Engineer: This site mixes exposed aromatic and aliphatic side chains with polar and charged ones, so a binder has to cover greasy surface without stranding a charge. Our target is a YhcG N-terminal domain-containing protein, and the binder is a 70-residue miniprotein that meets it with two helices.

Target sequence: MKKTEKENYLMNKPMENRDIFKEISGLIEQARRKVAAAINDEMVVLYWNIGKTIKEEIMKADRAEYGRQIVQSLTAQLVPRYGRGFSVQNLWHMVKFYEVYPILSAVRREFSVQTAHLKLDAKN

Starting binder: SEEEEIERLIRSVKQQMKELEEEKEDYMARIAGGSSSSSDEETITFIDNFLQILQRLLHALENRLRRLRQ

In silico complex, binder last:
């Protein structure tokens, strides 16, 4: 292999306009989506456990008035520390979330199952 | 039956999503009216996060129902 021809070929090679800005932007956006998905997964577990904790406390007294008092007291304490997303209405949504699916391991399985990755015995 | 239980869960998830969407629209109307506060924007963000979680649950339940009916 002739070094001079190789060097001339490389120097005269058409410039491919590698857009490193678009490549780096793509890497940033992909990482942001992965972080958002991981946060969302942790929020599933968090909201489920908050709903469970509230429901179990309400069941101690078996009174609707007690449940309202508990949730109002929690909001008054949580919002100053963790933000206004822990409103009374949102705490009740977390309770409903737990009631819909009261087994955490089943919730985690449903969220992590992907059809393309499942063993499909009936496919063949 | 498992199919009937999954159908019940799907209805419950859809109902909760509808309630959250209506709450979100109420907050959006306040913002469009020019009376928004930072607490309204935080609440909308929280509702959107919750809707995303419920949408994932709904999709998982619908996929499971499809498999049972095959």
């Amino acid at each position: 292999m002739k070094k001079t021809e190789k060097e001339n070929y490389l120097m005269n090679k058409p410039m491919e306009n590698r857009d490193i800005f678009k490549e780096i932007s793509g890497l940033i956006e992909q990482a942001r989506r992965k972080v958002a998905a991981a946060i969302n997964d942790e929020m599933v577990v968090l909201y489920w456990n908050i709903g469970k904790t509230i429901k179990e406390e309400i069941m101690k007294a078996d009174r609707a008035e007690y449940g309202r008092q508990i949730v109002q007291s929690l909001t008054a304490q949580l919002v100053p520390r963790y933000g206004r997303g822990f409103s009374v209405q949102n705490l009740w949504h977390m309770v409903k979330f737990y009631e819909v699916y009261p087994i955490l391991s089943a919730v985690r399985r449903e969220f992590s199952v992907q059809t393309a990755h499942l063993k499909l015995d009936a496919k063949n | 039956s498992e199919e009937e239980e999954i159908e019940r869960l799907i209805r419950s998830v859809k109902q909760q999503m509808k309630e959250l969407e209506e709450e979100k629209e109420d907050y959006m109307a306040r913002i469009a009216g020019g009376s928004s506060s930072s607490s309204d924007e935080e609440t909308i963000t929280f509702i959107d996060n919750f809707l995303q979680i419920l949408q994932r649950l709904l999709h998982a339940l619908e996929n499971r129902l499809r498999r049972l009916r095959q």

Analyst: Every structure and binding change here is a computational prediction, not an experimental observation. Each variant is built on the current lead and compared with it, and swaps are always in the binder.

Engineer: I'm thinking about Q16F, L20F and F50L. Q16 hydrogen-bonds to the target's H93 backbone, L20 leans on H93, and F50 nestles among the target's Y47, H93, M94 and F97. Worth it?

Analyst: Probably not; binding is predicted to fall sharply. No reliable complex emerges. Crowding H93 with new rings while shrinking F50 may spoil the fit, but the effects can't be separated.

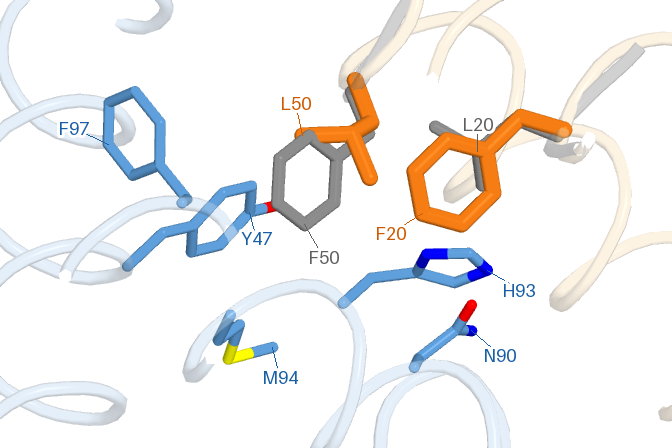
F50L and L20F, laid onto the earlier pose near the target's Y47, H93, M94 and F97, with old side chains gray, new ones orange and target residues blue. Throughout, dashed lines are the polar contacts of just the one model drawn; the description keeps to bonds found in a majority of the models.

Engineer: V13 grazes the target's V100, while F46 lies against its Y47, G85, F86, N90 and M94. V13I with F46I: keep or toss, binding-wise?

Analyst: Toss; predicted binding is much worse, and the binder's placement becomes uncertain. A branched isoleucine may be a poor substitute for the broad, flat ring, though V13I could contribute.

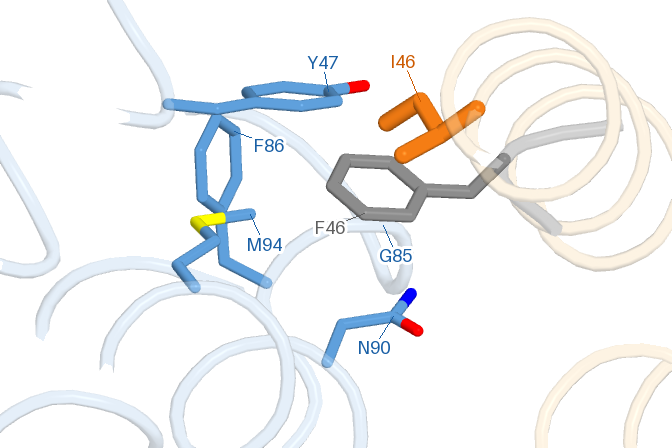
F46I with the target's Y47, G85, F86, N90 and M94.

Engineer: A60 touches the target's E110, and R64 forms a salt bridge with it. Tell me whether A60Q plus R64E affects binding.

Analyst: It seems to: predicted binding weakens. There is no dependable pose to inspect, but putting a negative charge where E110 had a positive partner plausibly causes repulsion.

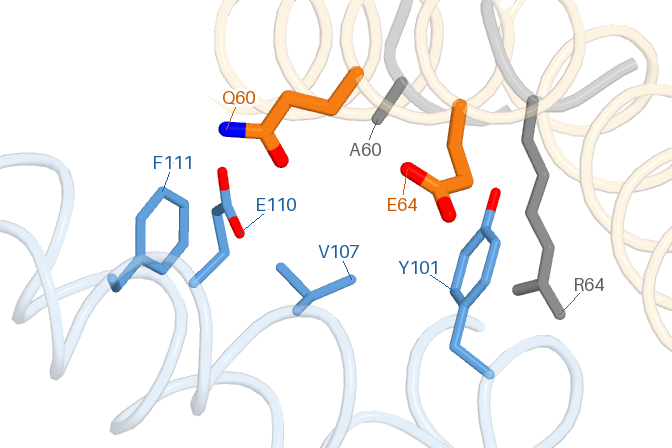
A60Q and R64E with the target's Y101, V107, E110 and F111.

Engineer: Should F46L, N49M and R64G go into the affinity-maturation round? F46 covers the target's Y47 and M94, N49 skims its N40 and Y47, and R64 pairs with its E110.

Analyst: No; they are predicted to undermine binding badly, leaving no credible docking. The ring and the salt bridge disappear together, and glycine can destabilize a helix, so there are several suspects.

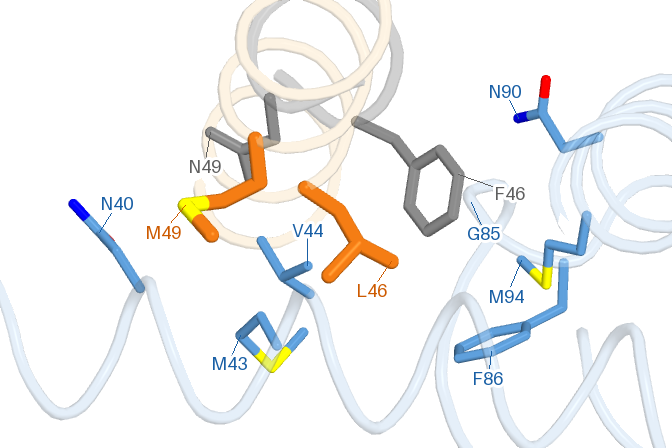
F46L and N49M near the target's N40, M43, G85, F86 and M94.

Engineer: S39 rests against the target's R84, with F46 and R64 placed as before. In the model, do S39D, F46M and R64E tighten or loosen the complex?

Analyst: They loosen it greatly, and the model finds no convincing arrangement. Flexible methionine may not replace the ring, and E110 again loses its partner. That says little about S39D alone.

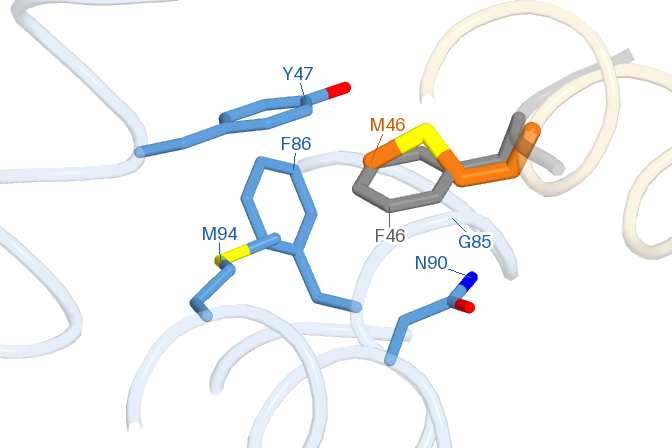
F46M with the target's Y47, G85, F86, N90 and M94.

Engineer: Q52 hydrogen-bonds to the target's N40, and R67 just brushes its V113. Are Q52V and R67Y worth making?

Analyst: Not for binding; little change is expected, so the starting design stays. V52 only grazes N40, and Y67 finds no lasting partner. The binder's R64 also loses its salt bridge, and I53 its contact with the target's F111, so those interactions and the N40 hydrogen bond look dispensable here.

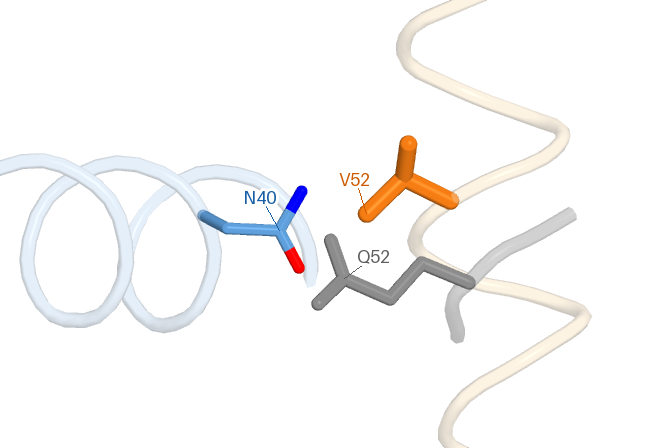
Q52V beside the target's N40.

Engineer: F46 and F50 both touch the target's Y47 and M94. F46L with F50G: keep or toss?

Analyst: Toss; computed binding drops steeply, with no trustworthy pose. Removing both rings probably leaves a large patch of hydrophobic surface uncovered.

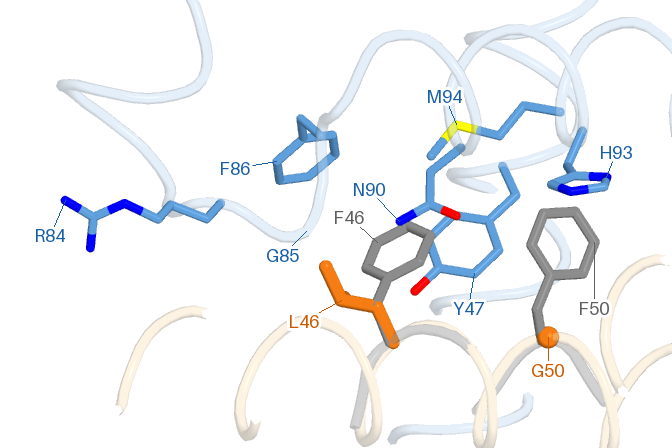
F46L and F50G, laid onto the earlier pose near the target's Y47, G85, H93 and M94.

Engineer: Do D26E, T43D and N49R affect binding? D26 has no regular partner, T43 skims the target's R84 and N90, and N49 skims its N40 and Y47.

Analyst: They seem to: predicted binding improves, and all three enter the current lead. The binder's D43 forms a salt bridge with R84, R49 lies against the target's M43, and E26 stays clear. Charge pairing and arginine's long hydrocarbon stem may outweigh what goes: the binder's E42 hydrogen bond to the R84 backbone and its I53 contact with F111.

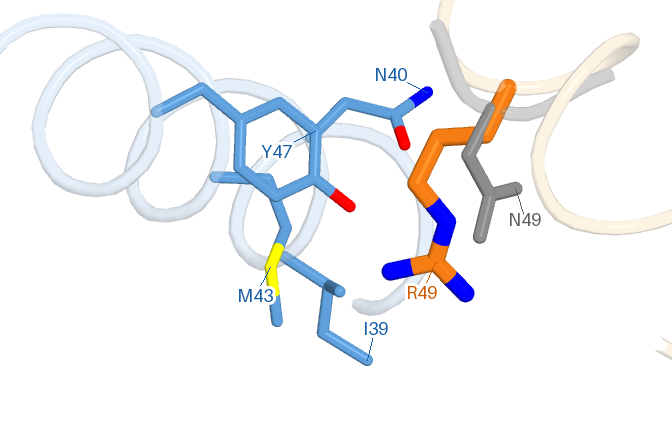
N49R with the target's I39, N40, M43 and Y47.

Engineer: Should S39A, F46Y and F50W go into affinity maturation? S39 touches the target's R84, F46 its Y47, G85, N90 and M94, and F50 its Y47, H93 and F97.

Analyst: No; they appear to weaken modelled binding. A39 keeps R84, and W50 adds M94 and a hydrogen bond to N90, but Y46 now meets only R84 and G85. The binder's Q16 and E23 also lose interactions with H93, and L54 leaves F97. The larger rings may displace their neighbours.

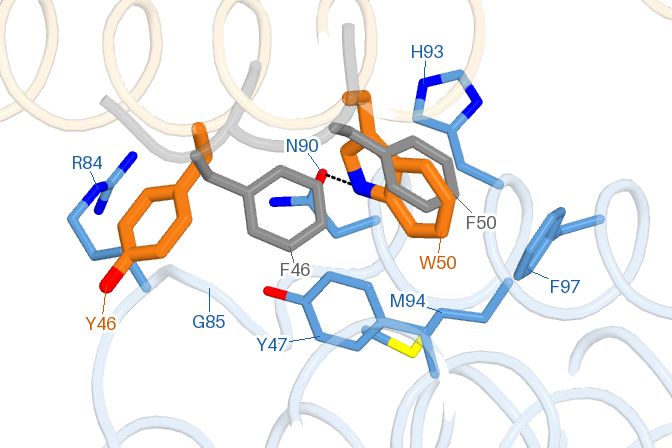
F50W and F46Y among the target's Y47, R84, G85, N90, H93, M94 and F97.

Engineer: L9 sits against the target's V100 and Y101, and S39 against its R84. Do L9Q and S39E tighten or loosen the modelled complex?

Analyst: They tighten it, and both carry forward. Q9 retains leucine's contacts and adds a hydrogen bond to the V100 backbone, suggesting that this edge welcomes a polar tip. E39 stays against R84, where its charge may help, though no salt bridge appears.

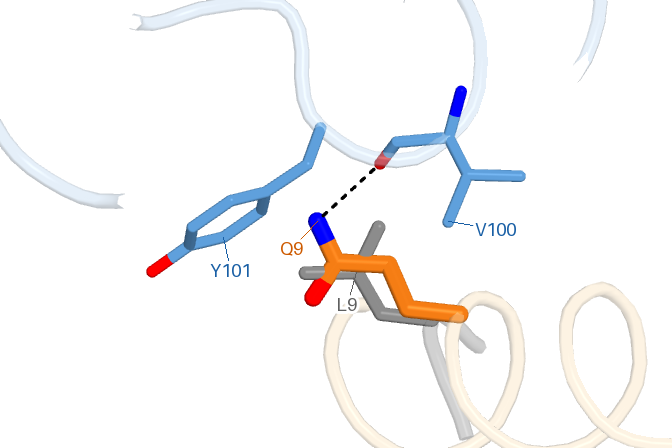
L9Q with the target's V100 and Y101.

Engineer: I'm considering E42Y and I53L. E42 now hardly reaches the target's R84, while I53 fits among its M43, V44, Y47 and F97. Worth it?

Analyst: Probably not; a large loss of binding is predicted. Y42 settles against R84, but L53 misses the target's M43, and so does the binder's R49. Leucine matches isoleucine in size, so branching may matter here, though E42Y isn't cleared.

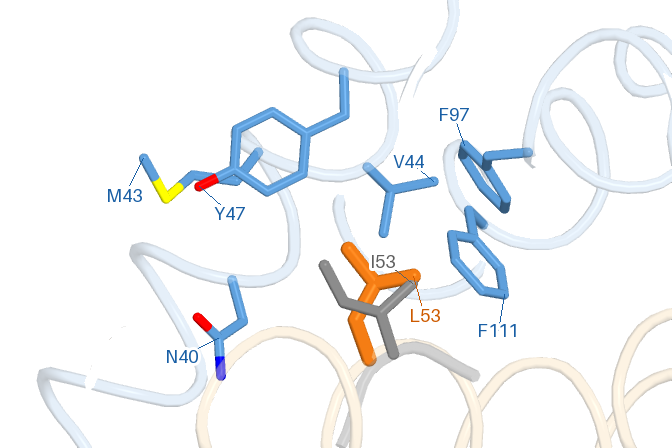
I53L near the target's M43, V44, Y47 and F97.

Engineer: Take that same I53, along with E39, which touches the target's R84. E39W with I53F: keep or toss?

Analyst: Toss; predicted binding worsens greatly. W39 adds the target's V79. F53 keeps V44 and F97 but trades M43 and Y47 for V107 and F111. The binder's R49 gains a hydrogen bond to N40, while F46 leaves G85 and L57 leaves F97. The added bulk probably disturbs the helix's seating, despite the new contacts.

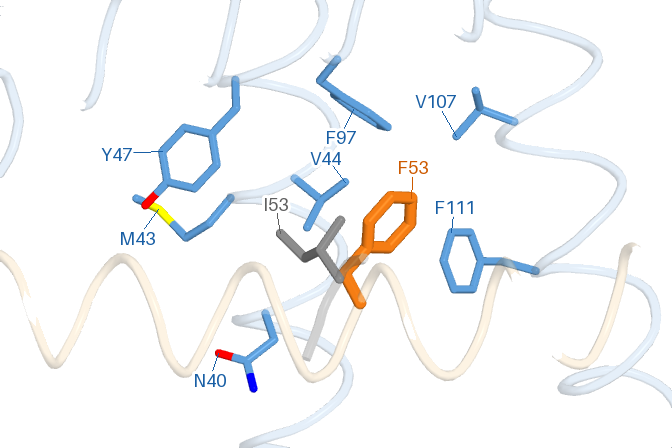
I53F near the target's M43, V44, Y47, F97, V107 and F111.

Engineer: Tell me whether V13T, E22R and E39D affect binding. V13 grazes the target's V100, E22 has no consistent contact, and E39 adjoins its R84.

Analyst: They seem to: computed binding improves, making this the current lead. Threonine resembles valine in shape, but T13 can hydrogen-bond to the target's Y101, and does. D39 keeps R84, and R22 remains unengaged. Elsewhere, the binder's Y27 hydrogen-bonds to Q89, Q16 meets K96 and L61 meets Y101. The new hydrogen bonds may help, but no swap is isolated.

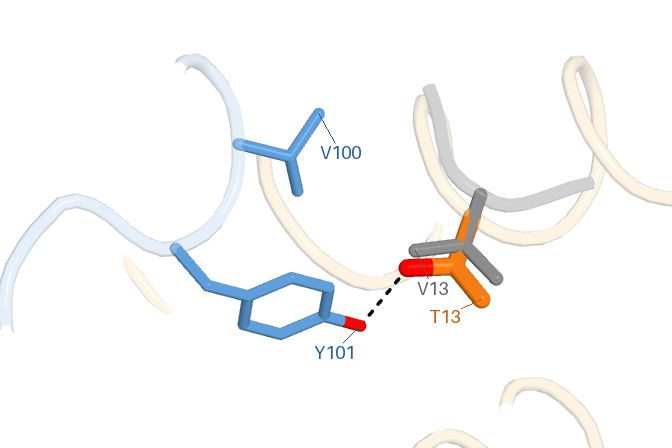
V13T with the target's V100 and Y101.

Engineer: Q15 brushes the target's K96, L20 leans on its H93, and R64 pairs with its E110. Do Q15K, L20E and R64Y belong in the maturation round?

Analyst: No; they are expected to damage binding severely, and no pose is reliable. Possible causes include lysine near lysine, a charge replacing the nonpolar cover on H93, and the missing salt bridge.

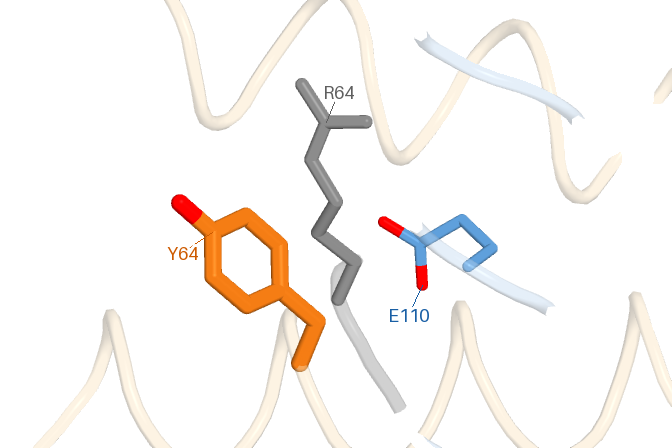
R64Y beside the target's E110.

Engineer: L20 and E23 both touch the target's H93, E23 with a hydrogen bond, and A60 sits by its E110. Do L20K, E23K and A60V tighten or loosen things?

Analyst: They loosen the modelled complex drastically, leaving its geometry uncertain. Lysines probably suit H93 poorly, offering neither leucine's greasy surface nor glutamate's hydrogen-bond acceptor. Valine could also crowd E110.

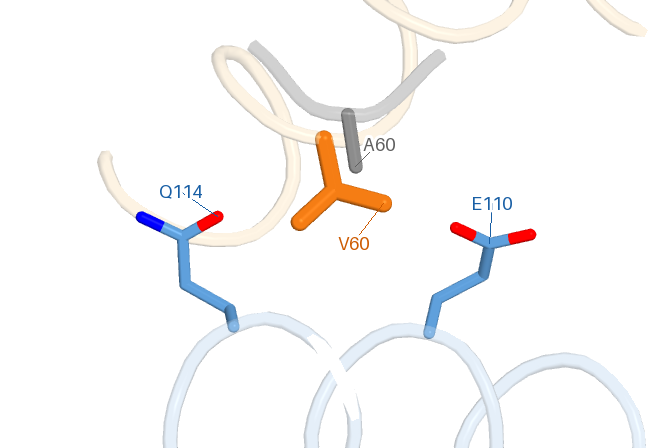
A60V with the target's E110 and Q114.

Engineer: E42 touches the target's R84. R56 hydrogen-bonds to its F111 backbone and lies along F111 and Q114, while L57 contacts its F97, Y101, E110 and F111. Would E42H, R56K and L57A pay off?

Analyst: Probably not; binding is predicted to fall. H42 disengages, K56 only skims E110, and A57 retains just F111. Alanine is likely too short to fill the space between those aromatics, though the other losses may count too.

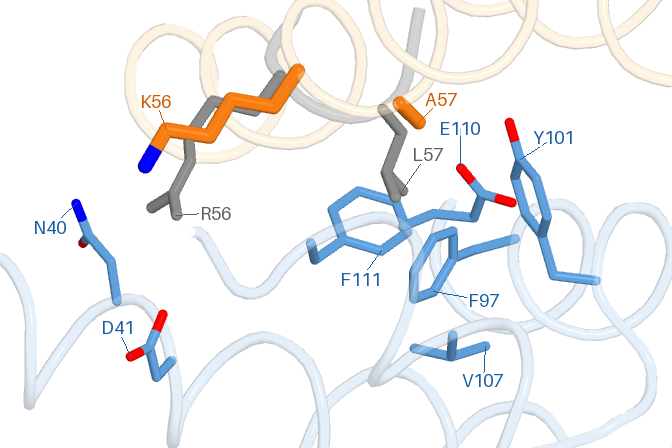
L57A and R56K near the target's F97, Y101, E110 and F111.

Engineer: Q15 skims the target's K96, and R56 holds its F111 and Q114. Q15V with R56L: keep or toss?

Analyst: Either; predicted binding is about the same, so the current lead stands. V15 has no stable contact, and L56 still lies against F111 without the hydrogen bond. Nonpolar contact may be enough there, which also hints that L57A or E42H mattered more in the previous variant.

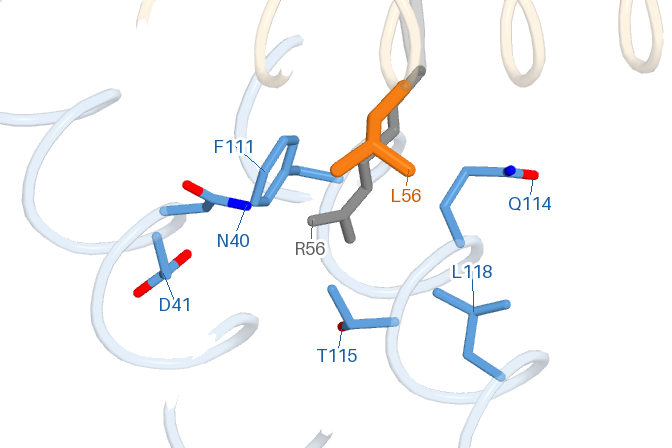
R56L near the target's F111, Q114, T115 and L118.

Engineer: The binder's D39 and D43 both touch the target's R84, D43 through a salt bridge. Do D39L and D43G affect binding?

Analyst: They don't appear to in the model, and neither is adopted. L39 still rests on R84, G43 loses contact, and the binder's Y27 drops its hydrogen bond to Q89. Exposed polar pairs often add little because water competes, so that salt bridge may not explain the earlier gain.

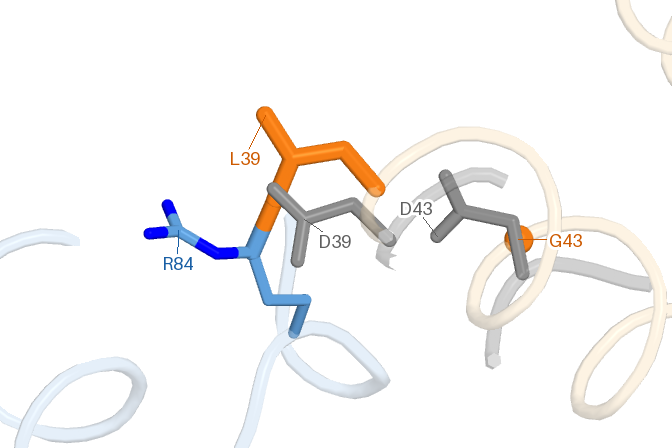
D39L and D43G beside the target's R84.

Engineer: Should E19I, L20R and R56L go into affinity maturation? E19 forms a salt bridge with the target's K96, L20 covers its H93, and R56 grips its F111.

Analyst: No; they are predicted to undermine binding heavily, with no well-defined complex. Since R56L was tolerated alongside Q15V, suspicion falls on losing the K96 pairing, placing arginine by H93, or both.

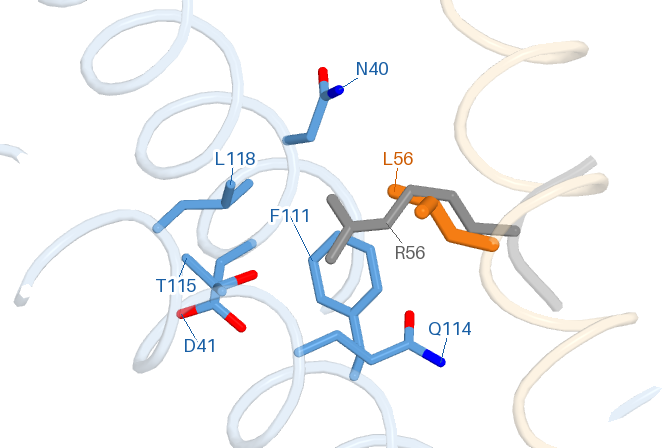
R56L with the target's N40, D41, F111 and Q114.

Engineer: Which design comes out best overall?

Analyst: The one carrying L9Q, V13T, E22R, D26E, S39D (by way of glutamate), T43D and N49R. Its predicted binding is far better than the starting design's, and its interface is modelled with confidence.

Final binder: SEEEEIERQIRSTKQQMKELEREKEEYMARIAGGSSSSDDEEDITFIDRFLQILQRLLHALENRLRRLRQ

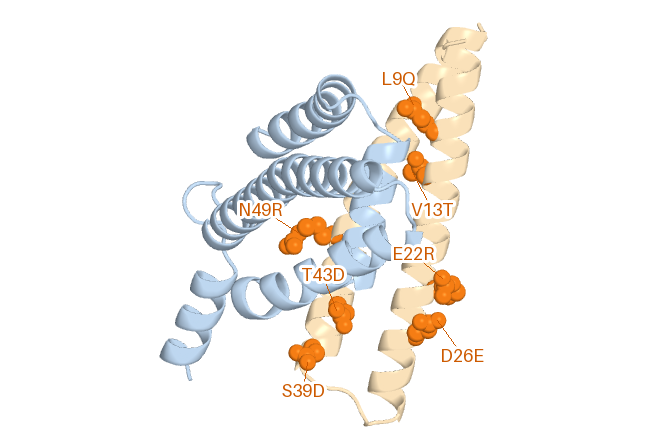
The whole final complex, with the target pale blue, the binder pale orange and side chains that differ from the start as orange spheres.

Engineer: So what does this target want from a binder?

Analyst: The predictions favor a closely fitted hydrophobic core on the second helix: phenylalanines at 46 and 50, isoleucine at 53 and leucine at 57, covering the target's M43, V44, Y47, M94, F97 and F111. On the first helix, they favor keeping Q16, L20 and E23 around the target's H93, and E19 opposite its K96.

The predicted gains come around the edges, with hydrogen-bonding side chains at binder positions 9 and 13 facing the target's V100 and Y101, and arginine at 49 along its M43. Acids at binder positions 39 and 43 suit R84 but seem replaceable, as do Q52 and R56.

The predictions argue against resizing or reshaping the core, putting charged or aromatic residues at 20, and pairing a larger residue at 60 with an acid at 64 near the target's E110. Because swaps come in groups, the evidence for each region is firmer than for any single residue.